A proline within a Cys-Pro-Phe-Cys motif marked one edge of the binding site on the target, a bacterial glutaredoxin domain-containing protein. Basic residues followed the motif, and the largely hydrophobic N-terminal helix supplied the rest of the site. All structures and binding outcomes described here were computed, and none came from an assay.

Target sequence: MMKAIRWILGKIILAVDAITAPTPMARSVEAQQKLDEATAKLKLYQYHACPFCVKVRREIRRLNLNIELIDAKEPAAEKRLMENGGKRQVPCLYIINPDNSTTWLYESDAIIIFLQTLAKESV

Starting minibinder, 88 residues: SPVNFDYERFLELMEEDEEDGLGYMVVFFFADLFFDAGGTPEQFEGFADMFESLFVSLTNEKDDGEDAAEAQKWFREALEEVKRQLAQ

Computed backbone of the complex, before any changes:
């Protein structure tokens, strides 16, 4: 019963996202390549129909970023998220820092600010 | 954004495992996406009515009875709250 309602809400969320999708930024090939090198160090743990995850994916699209998406409903991914990040919560941005340390950044607003800052600094 | 999504309220509703939380979140999320895409408050009513009609149609097709009616009520109540905020 609850599952059917959640499924329908998820479909509607995805439909609205598709209809209202933001236009990606255009960049030179060189600027985009430099940005792609930076975002290769990032992975977004997320659910497909989670609204907060959709907000982050929309910003990824708007900023024209190439970031690996991890389905956190997959058991191994869920385990990594809980054990290493400390919370079974999405969205979460996994970051390999320049010193090879790792950061597990939670909260959609914080992730969006991080991505916006990264896109600005890498140009 | 002309509407304010109350994240703390959302978390409270999700912890209670209530369909109110889902309806509240989804409708405010519709509003957020709509205005982010450049929609106007004047256009929002038609946009929202279309998705409410779709939600009603899909939930009725599943024939969940009481659950479908309850979810439709929560969806409409959340839409009224968004419209109330837009009027301010």

In the starting design, binder helix 2 ran along the target's N-terminal helix and reached target Pro51, Val54, Lys55 and Arg58. Binder helix 3 covered target Ile8, Leu9, Ile12 and Val16, while helix 4 met target Met1, Ile5 and Leu9. Each mutant was made from the running best, initially this design, and compared with it. All mutations were in the binder.

## Mutant 1

The calculation strongly disfavored p.Leu33Val/p.Phe55Tyr. Binder Leu33 in helix 2 had rested against target Val16, Asp17 and Arg58, and Phe55 in helix 3 against target Ile8, Leu9 and Ile12. The mutant could not be placed reliably on the target. Valine's shorter reach or a tyrosine hydroxyl among hydrocarbon side chains may have been responsible, but their effects were not separated.

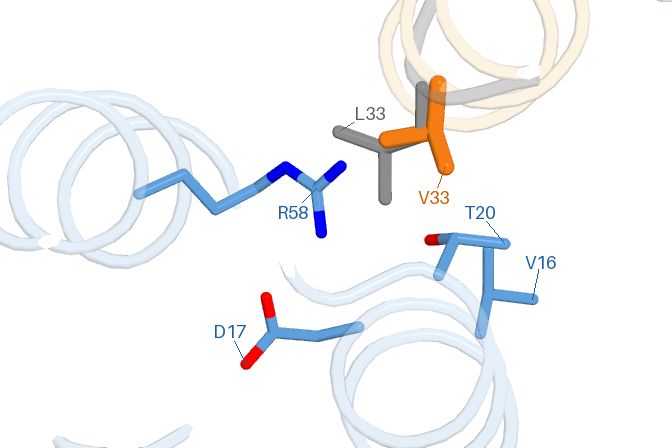
Close-up of p.Leu33Val, with the old side chain in gray, the new one in orange and target Val16, Asp17, Thr20 and Arg58 in blue. The close-ups each come from a single predicted structure, whose polar contacts are dashed; some don't hold up in repeat predictions, and the text doesn't count them.

## Mutant 2

With p.Phe51Trp/p.Phe75Leu, the design scored far below the running best. Binder Phe51 in helix 3 had covered target Ile12 and Val16, and Phe75 in helix 4 had met target Leu9. No dependable complex was predicted. Enlarging one aromatic side chain while removing another may have upset the packing, although neither mutation could be blamed individually.

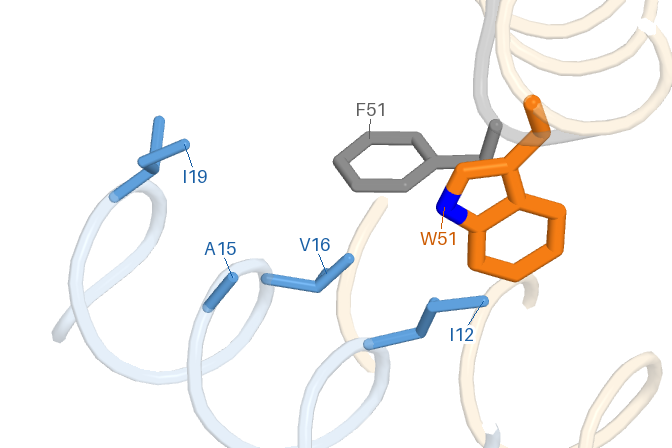
The p.Phe51Trp mutation beside target Ile12, Ala15, Val16 and Ile19.

## Mutant 3

The single mutation p.Phe75Ser made the design much less likely to bind, by the model. A small polar side chain replaced the ring that had touched target Leu9, and the binder's placement became uncertain. So large an effect suggested that binder Phe75 might also support the binder's own helical packing.

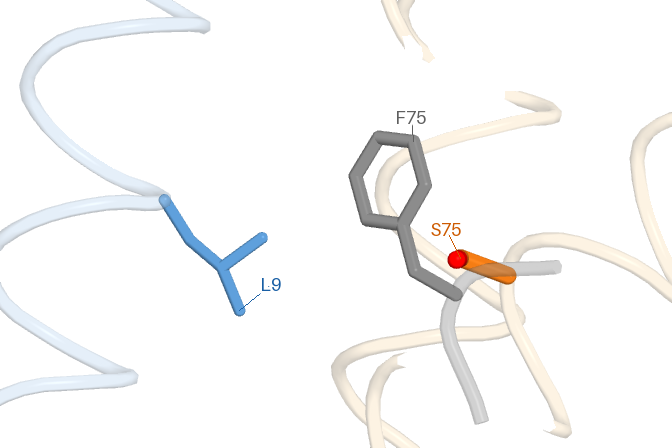
The p.Phe75Ser mutation beside target Leu9.

## Mutant 4

The pair p.Glu19Ala/p.Asp63Leu scored far above the starting design and became the running best. In helix 2, binder Ala19 kept the contact that glutamate had made with target Met2 and added target Ile5. Binder loop residue Asp63 had lacked a steady partner, whereas leucine grazed target Met1, Ala4 and Ile5. Removing carboxylates near this nonpolar end of the target helix plausibly helped, but the credit could not be divided.

Elsewhere, binder Glu18, Phe47 and Phe51 gained contacts with target Met2, Thr20 and Ala15, respectively, while binder Leu22 and Ala71 parted from target Arg6 and Ile5.

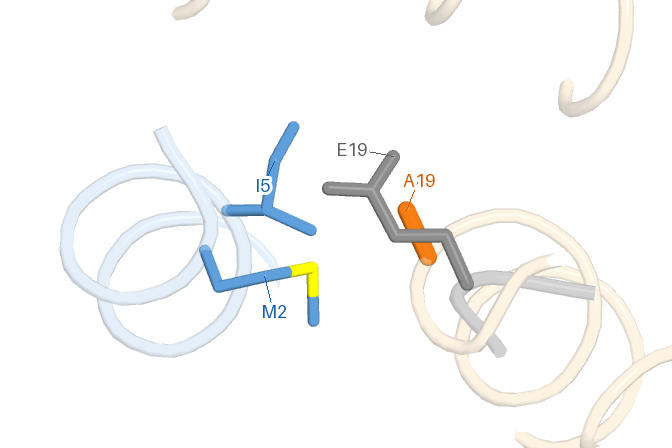
The p.Glu19Ala mutation with target Met2 and Ile5.

## Mutant 5

The calculation favored p.Phe30Ala, which was carried forward. Alanine at this helix 2 position touched target Val16, as phenylalanine had, and binder Val26 now reached target Ile12. Removing the ring may have let the helices settle together more comfortably. The gain came despite the loss of a salt bridge from binder Asp36 to target Arg62, and of contacts from binder Phe47 and Phe51 to target Thr20 and Ile12.

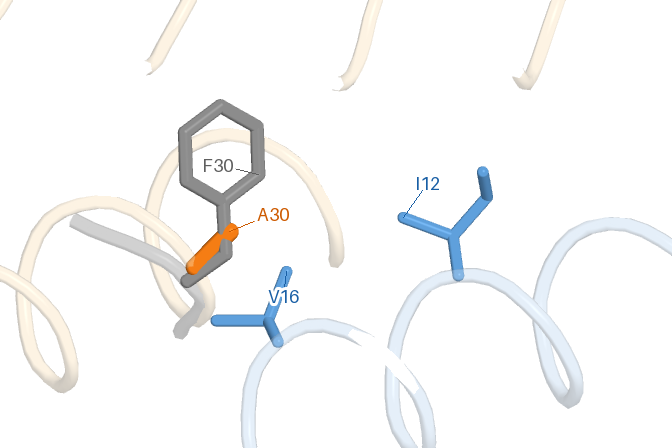
The p.Phe30Ala mutation with target Ile12 and Val16.

## Mutant 6

Adding p.Gly23Ile/p.Met25Phe made the design more likely to bind, by the model, and both helix 2 mutations were kept. Binder Gly23 had only brushed target Leu9, whereas isoleucine sat against it. Binder Met25 had skimmed target Pro51, whereas phenylalanine engaged both Pro51 and Phe52. Aromatic rings pack well against proline and one another, so either mutation could have helped by covering more nonpolar surface.

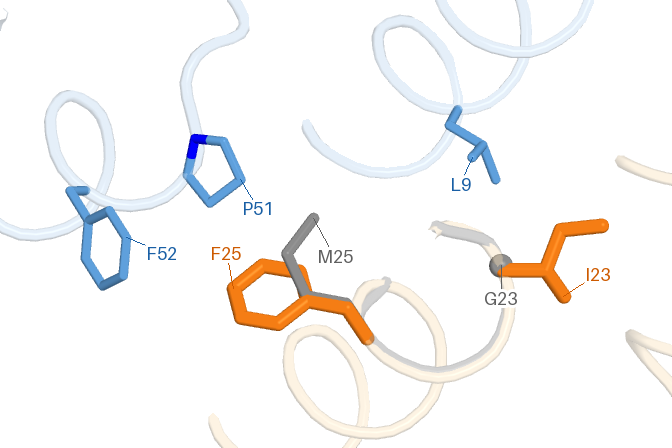
The p.Gly23Ile/p.Met25Phe mutations with target Leu9, Pro51 and Phe52.

## Mutant 7

The pair p.Leu58Phe/p.Thr59Val scored about level with the running best and was not retained. Both original helix 3 residues had touched target Ile8. Valine preserved that contact, and phenylalanine spread across target Trp7, Ile8, Lys11 and Ile12. Other gains included a backbone hydrogen bond from binder Leu33 to target Arg58. However, binder Val26 and Leu54 lost target Ile12, and binder Phe55 lost target Leu9, suggesting that packing had merely been redistributed.

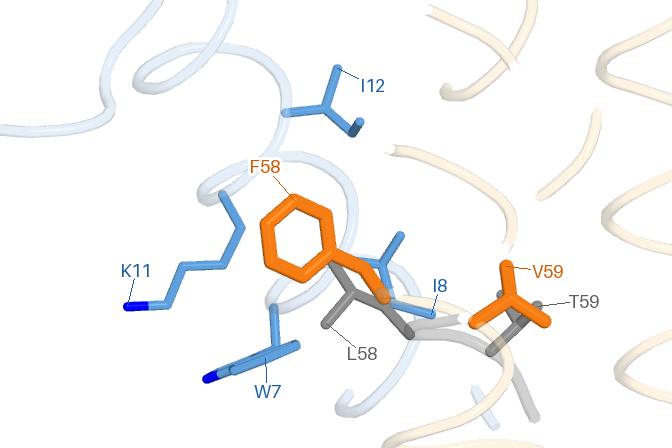
The p.Leu58Phe/p.Thr59Val mutations with target Trp7, Ile8, Lys11 and Ile12.

## Mutant 8

The calculation was essentially indifferent to p.Phe34Tyr, and the running best stood. Either ring at this helix 2 position made only glancing contact with target Thr20, so the added hydroxyl probably had little to gain or disturb.

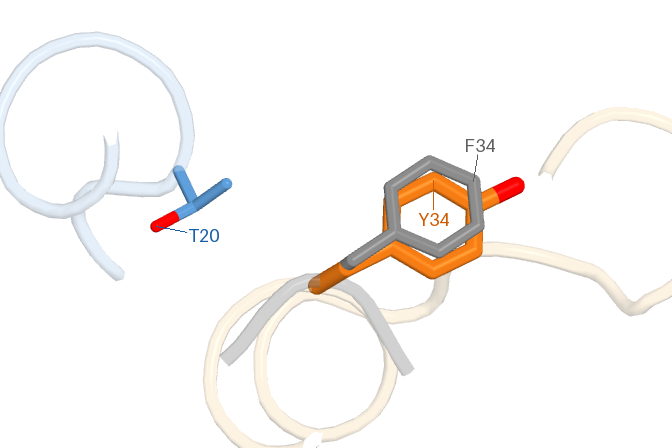
The p.Phe34Tyr mutation near target Thr20.

## Mutant 9

With p.Ala30Glu/p.Asp36Glu, both in helix 2, the design was about as likely to bind, by the model, and neither mutation was kept. Binder Glu30 maintained alanine's contact with target Val16. Binder Glu36 kept aspartate's salt bridge to target Arg58 and added another to target Lys55, which also paired with binder Asp32. The extra ion pairs brought no evident benefit, perhaps because the cost of shedding water offset their attraction.

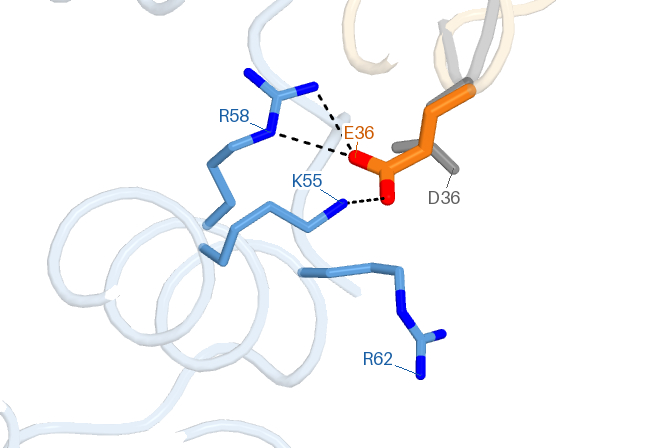
The p.Asp36Glu mutation with target Lys55, Arg58 and Arg62.

## Mutant 10

The p.Leu33Ser mutant scored below the running best. Leucine had fitted against target Val16, Asp17 and Arg58, whereas serine scarcely reached target Val16, Thr20 and Arg58. Binder Phe29 also shifted, losing target Pro51 and gaining Val16. Position 33 appeared to need enough nonpolar length to span the two target helices, a reading consistent with the valine in mutant 1.

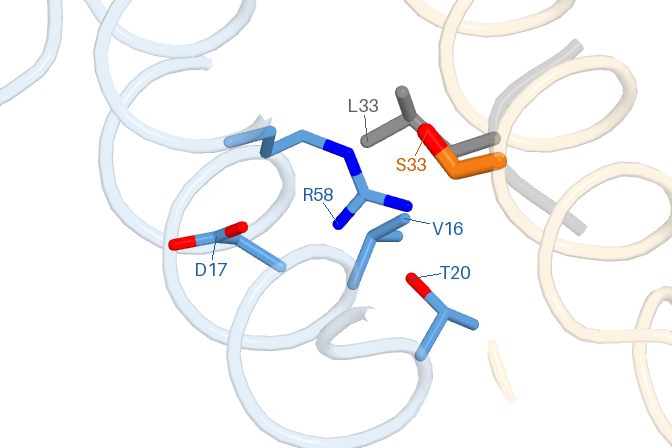
The p.Leu33Ser mutation with target Val16, Asp17, Thr20 and Arg58.

## Mutant 11

The mutation p.Phe29Ile was disfavored by the calculation. From helix 2, binder Phe29 had linked target Ile13 with Pro51, Val54 and Lys55. Isoleucine held only target Ile13 and Pro51, and binder Leu33 lost target Asp17. The smaller, branched side chain probably could not fill the space between the target helices, and a salt bridge gained between binder Asp32 and target Lys55 did not compensate.

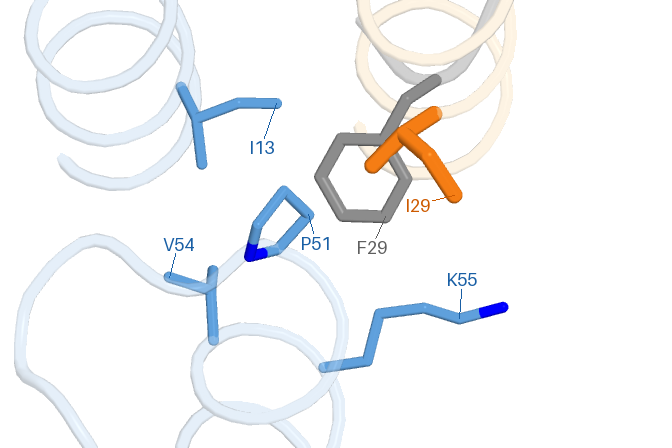
The p.Phe29Ile mutation with target Ile13, Pro51, Val54 and Lys55.

## Mutant 12

Introducing p.Ala19Met gave a design that scored on a par with the running best, so alanine stayed. Methionine preserved the contact with target Ile5 and extended to target Met1. Additional contact with a presumably mobile chain end seemed to be worth little.

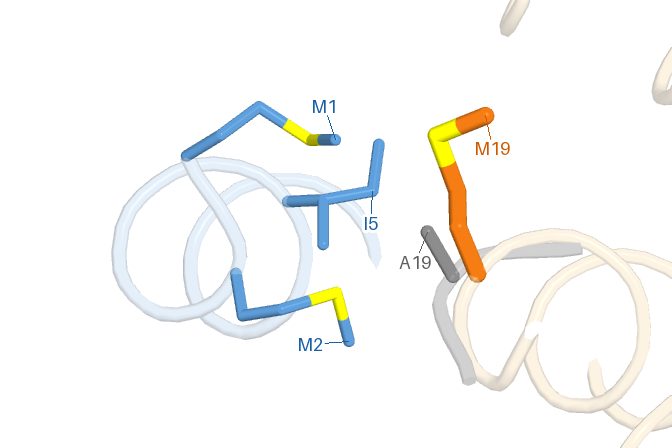
The p.Ala19Met mutation near target Met1, Met2 and Ile5.

## Mutant 13

On its own, p.Thr59Val was neither favored nor disfavored by the calculation, and it was set aside. Valine lay against target Ile8 just as the similarly shaped threonine had, although binder Val26 lost target Ile12. As in mutant 7, the threonine hydroxyl appeared dispensable.

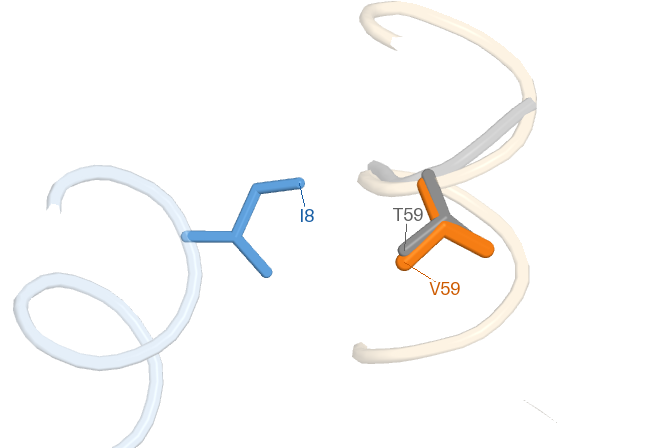
The p.Thr59Val mutation beside target Ile8.

## Mutant 14

By the model, p.Leu54Ile left the design about equally likely to bind, and leucine was retained. Both isomers met target Ile12 from helix 3, while binder Thr59 lost target Ile8 in the mutant. This hydrophobic contact apparently tolerated either branching pattern.

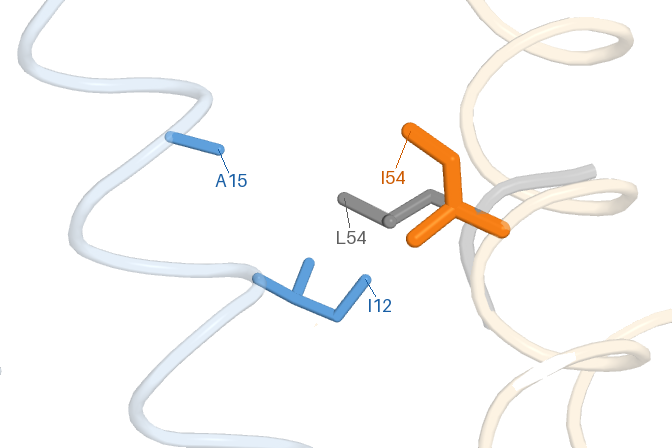
The p.Leu54Ile mutation with target Ile12 and Ala15.

## Mutant 15

The helix 3 pair p.Phe51Met/p.Lys62Glu scored close to the running best and did not replace it. Binder Met51 kept phenylalanine's contact with target Val16 but not that with Ile12. Binder Glu62 lay against target Trp7 and Ile8, as lysine had, which suggested that this contact relied more on the side chain's carbons than on its charge.

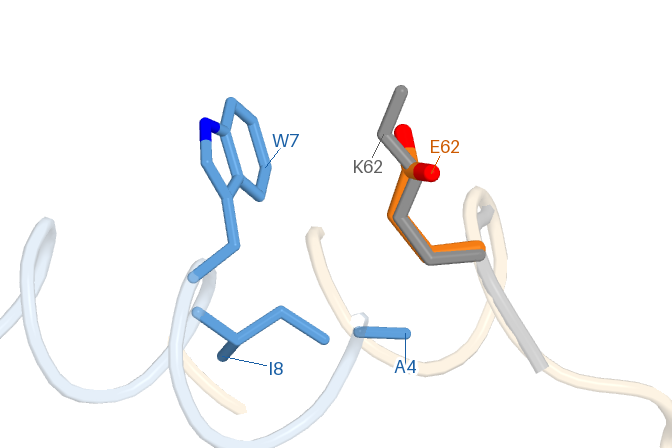
The p.Lys62Glu mutation with target Ala4, Trp7 and Ile8.

## Mutant 16

The combination p.Ala30Glu/p.Phe55Trp was less likely to bind, by the model. Binder Glu30 kept target Val16, added Ile12 and formed a hydrogen bond to the backbone of target Ile13. Binder Trp55 added target Ile5 to phenylalanine's contacts with Ile8, Leu9 and Ile12. Meanwhile, binder Ile23, Val26 and Phe29 lost target Leu9, Ile12 and Ile13, respectively, as though the larger side chains had displaced helix 2. Glu30 had been tolerated in mutant 9, casting suspicion on the tryptophan, but neither mutation was examined alone.

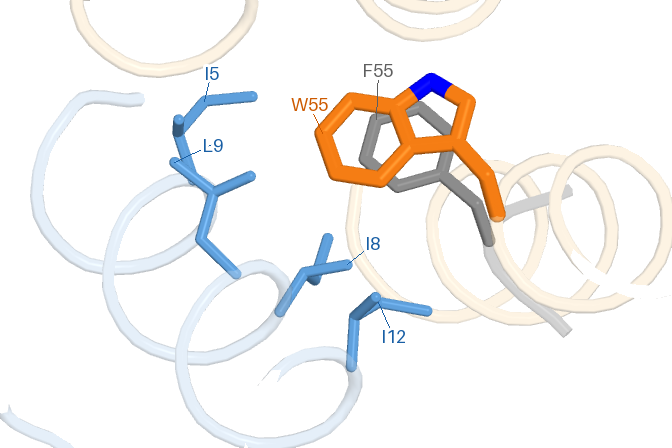
The p.Phe55Trp mutation with target Ile5, Ile8, Leu9 and Ile12.

## Overall best and target preferences

Mutant 6 was the best design of the series. It carried p.Glu19Ala/p.Gly23Ile/p.Met25Phe/p.Phe30Ala/p.Asp63Leu, scored far above the starting design and had a confidently predicted interface.

Final sequence: SPVNFDYERFLELMEEDEADGLIYFVVFFAADLFFDAGGTPEQFEGFADMFESLFVSLTNEKLDGEDAAEAQKWFREALEEVKRQLAQ

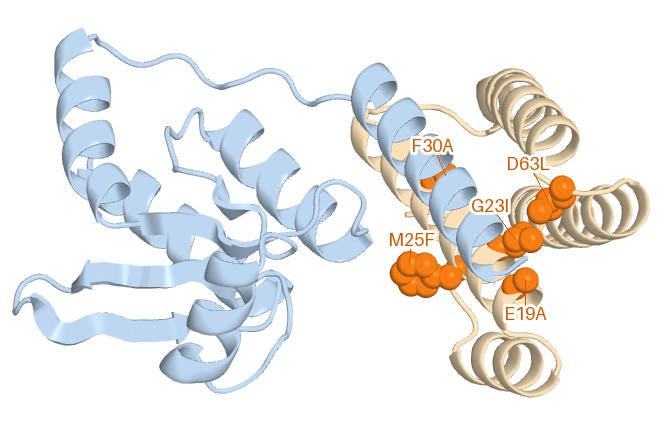
The whole final complex, with the target in pale blue, the binder in pale orange and side chains that differ from the start as orange spheres.

The predictions favored a broad hydrophobic face along the target's N-terminal helix. Binder Ile23, Val26 and Ala30 covered target Leu9, Ile12, Ile13 and Val16 from helix 2, while binder Phe47, Phe51, Leu54, Phe55 and Leu58 lined the stretch from target Ile8 to Val16. Single mutations supported an aromatic ring at binder position 29 and leucine at 33, both spanning the target helices, along with alanine over phenylalanine at 30 and phenylalanine over serine at 75. Paired mutations supported nonpolar residues at binder positions 19 and 63 near the target's N terminus, and isoleucine at 23 together with phenylalanine at 25, the latter against target Pro51 and Phe52. Binder Asp36 and Glu18 supplied flanking salt bridges to target Arg58 and Arg6.

The predictions argued against shrinking binder residues 29, 33 or 75 and, less certainly because the mutations came in pairs, against tryptophan at 51 and tyrosine or tryptophan at 55. Further salt bridges and extra peripheral contacts brought no clear predicted gain. Added bulk was favored where it filled a loose contact without displacing the existing packing on target Leu9, Ile12 and Ile13.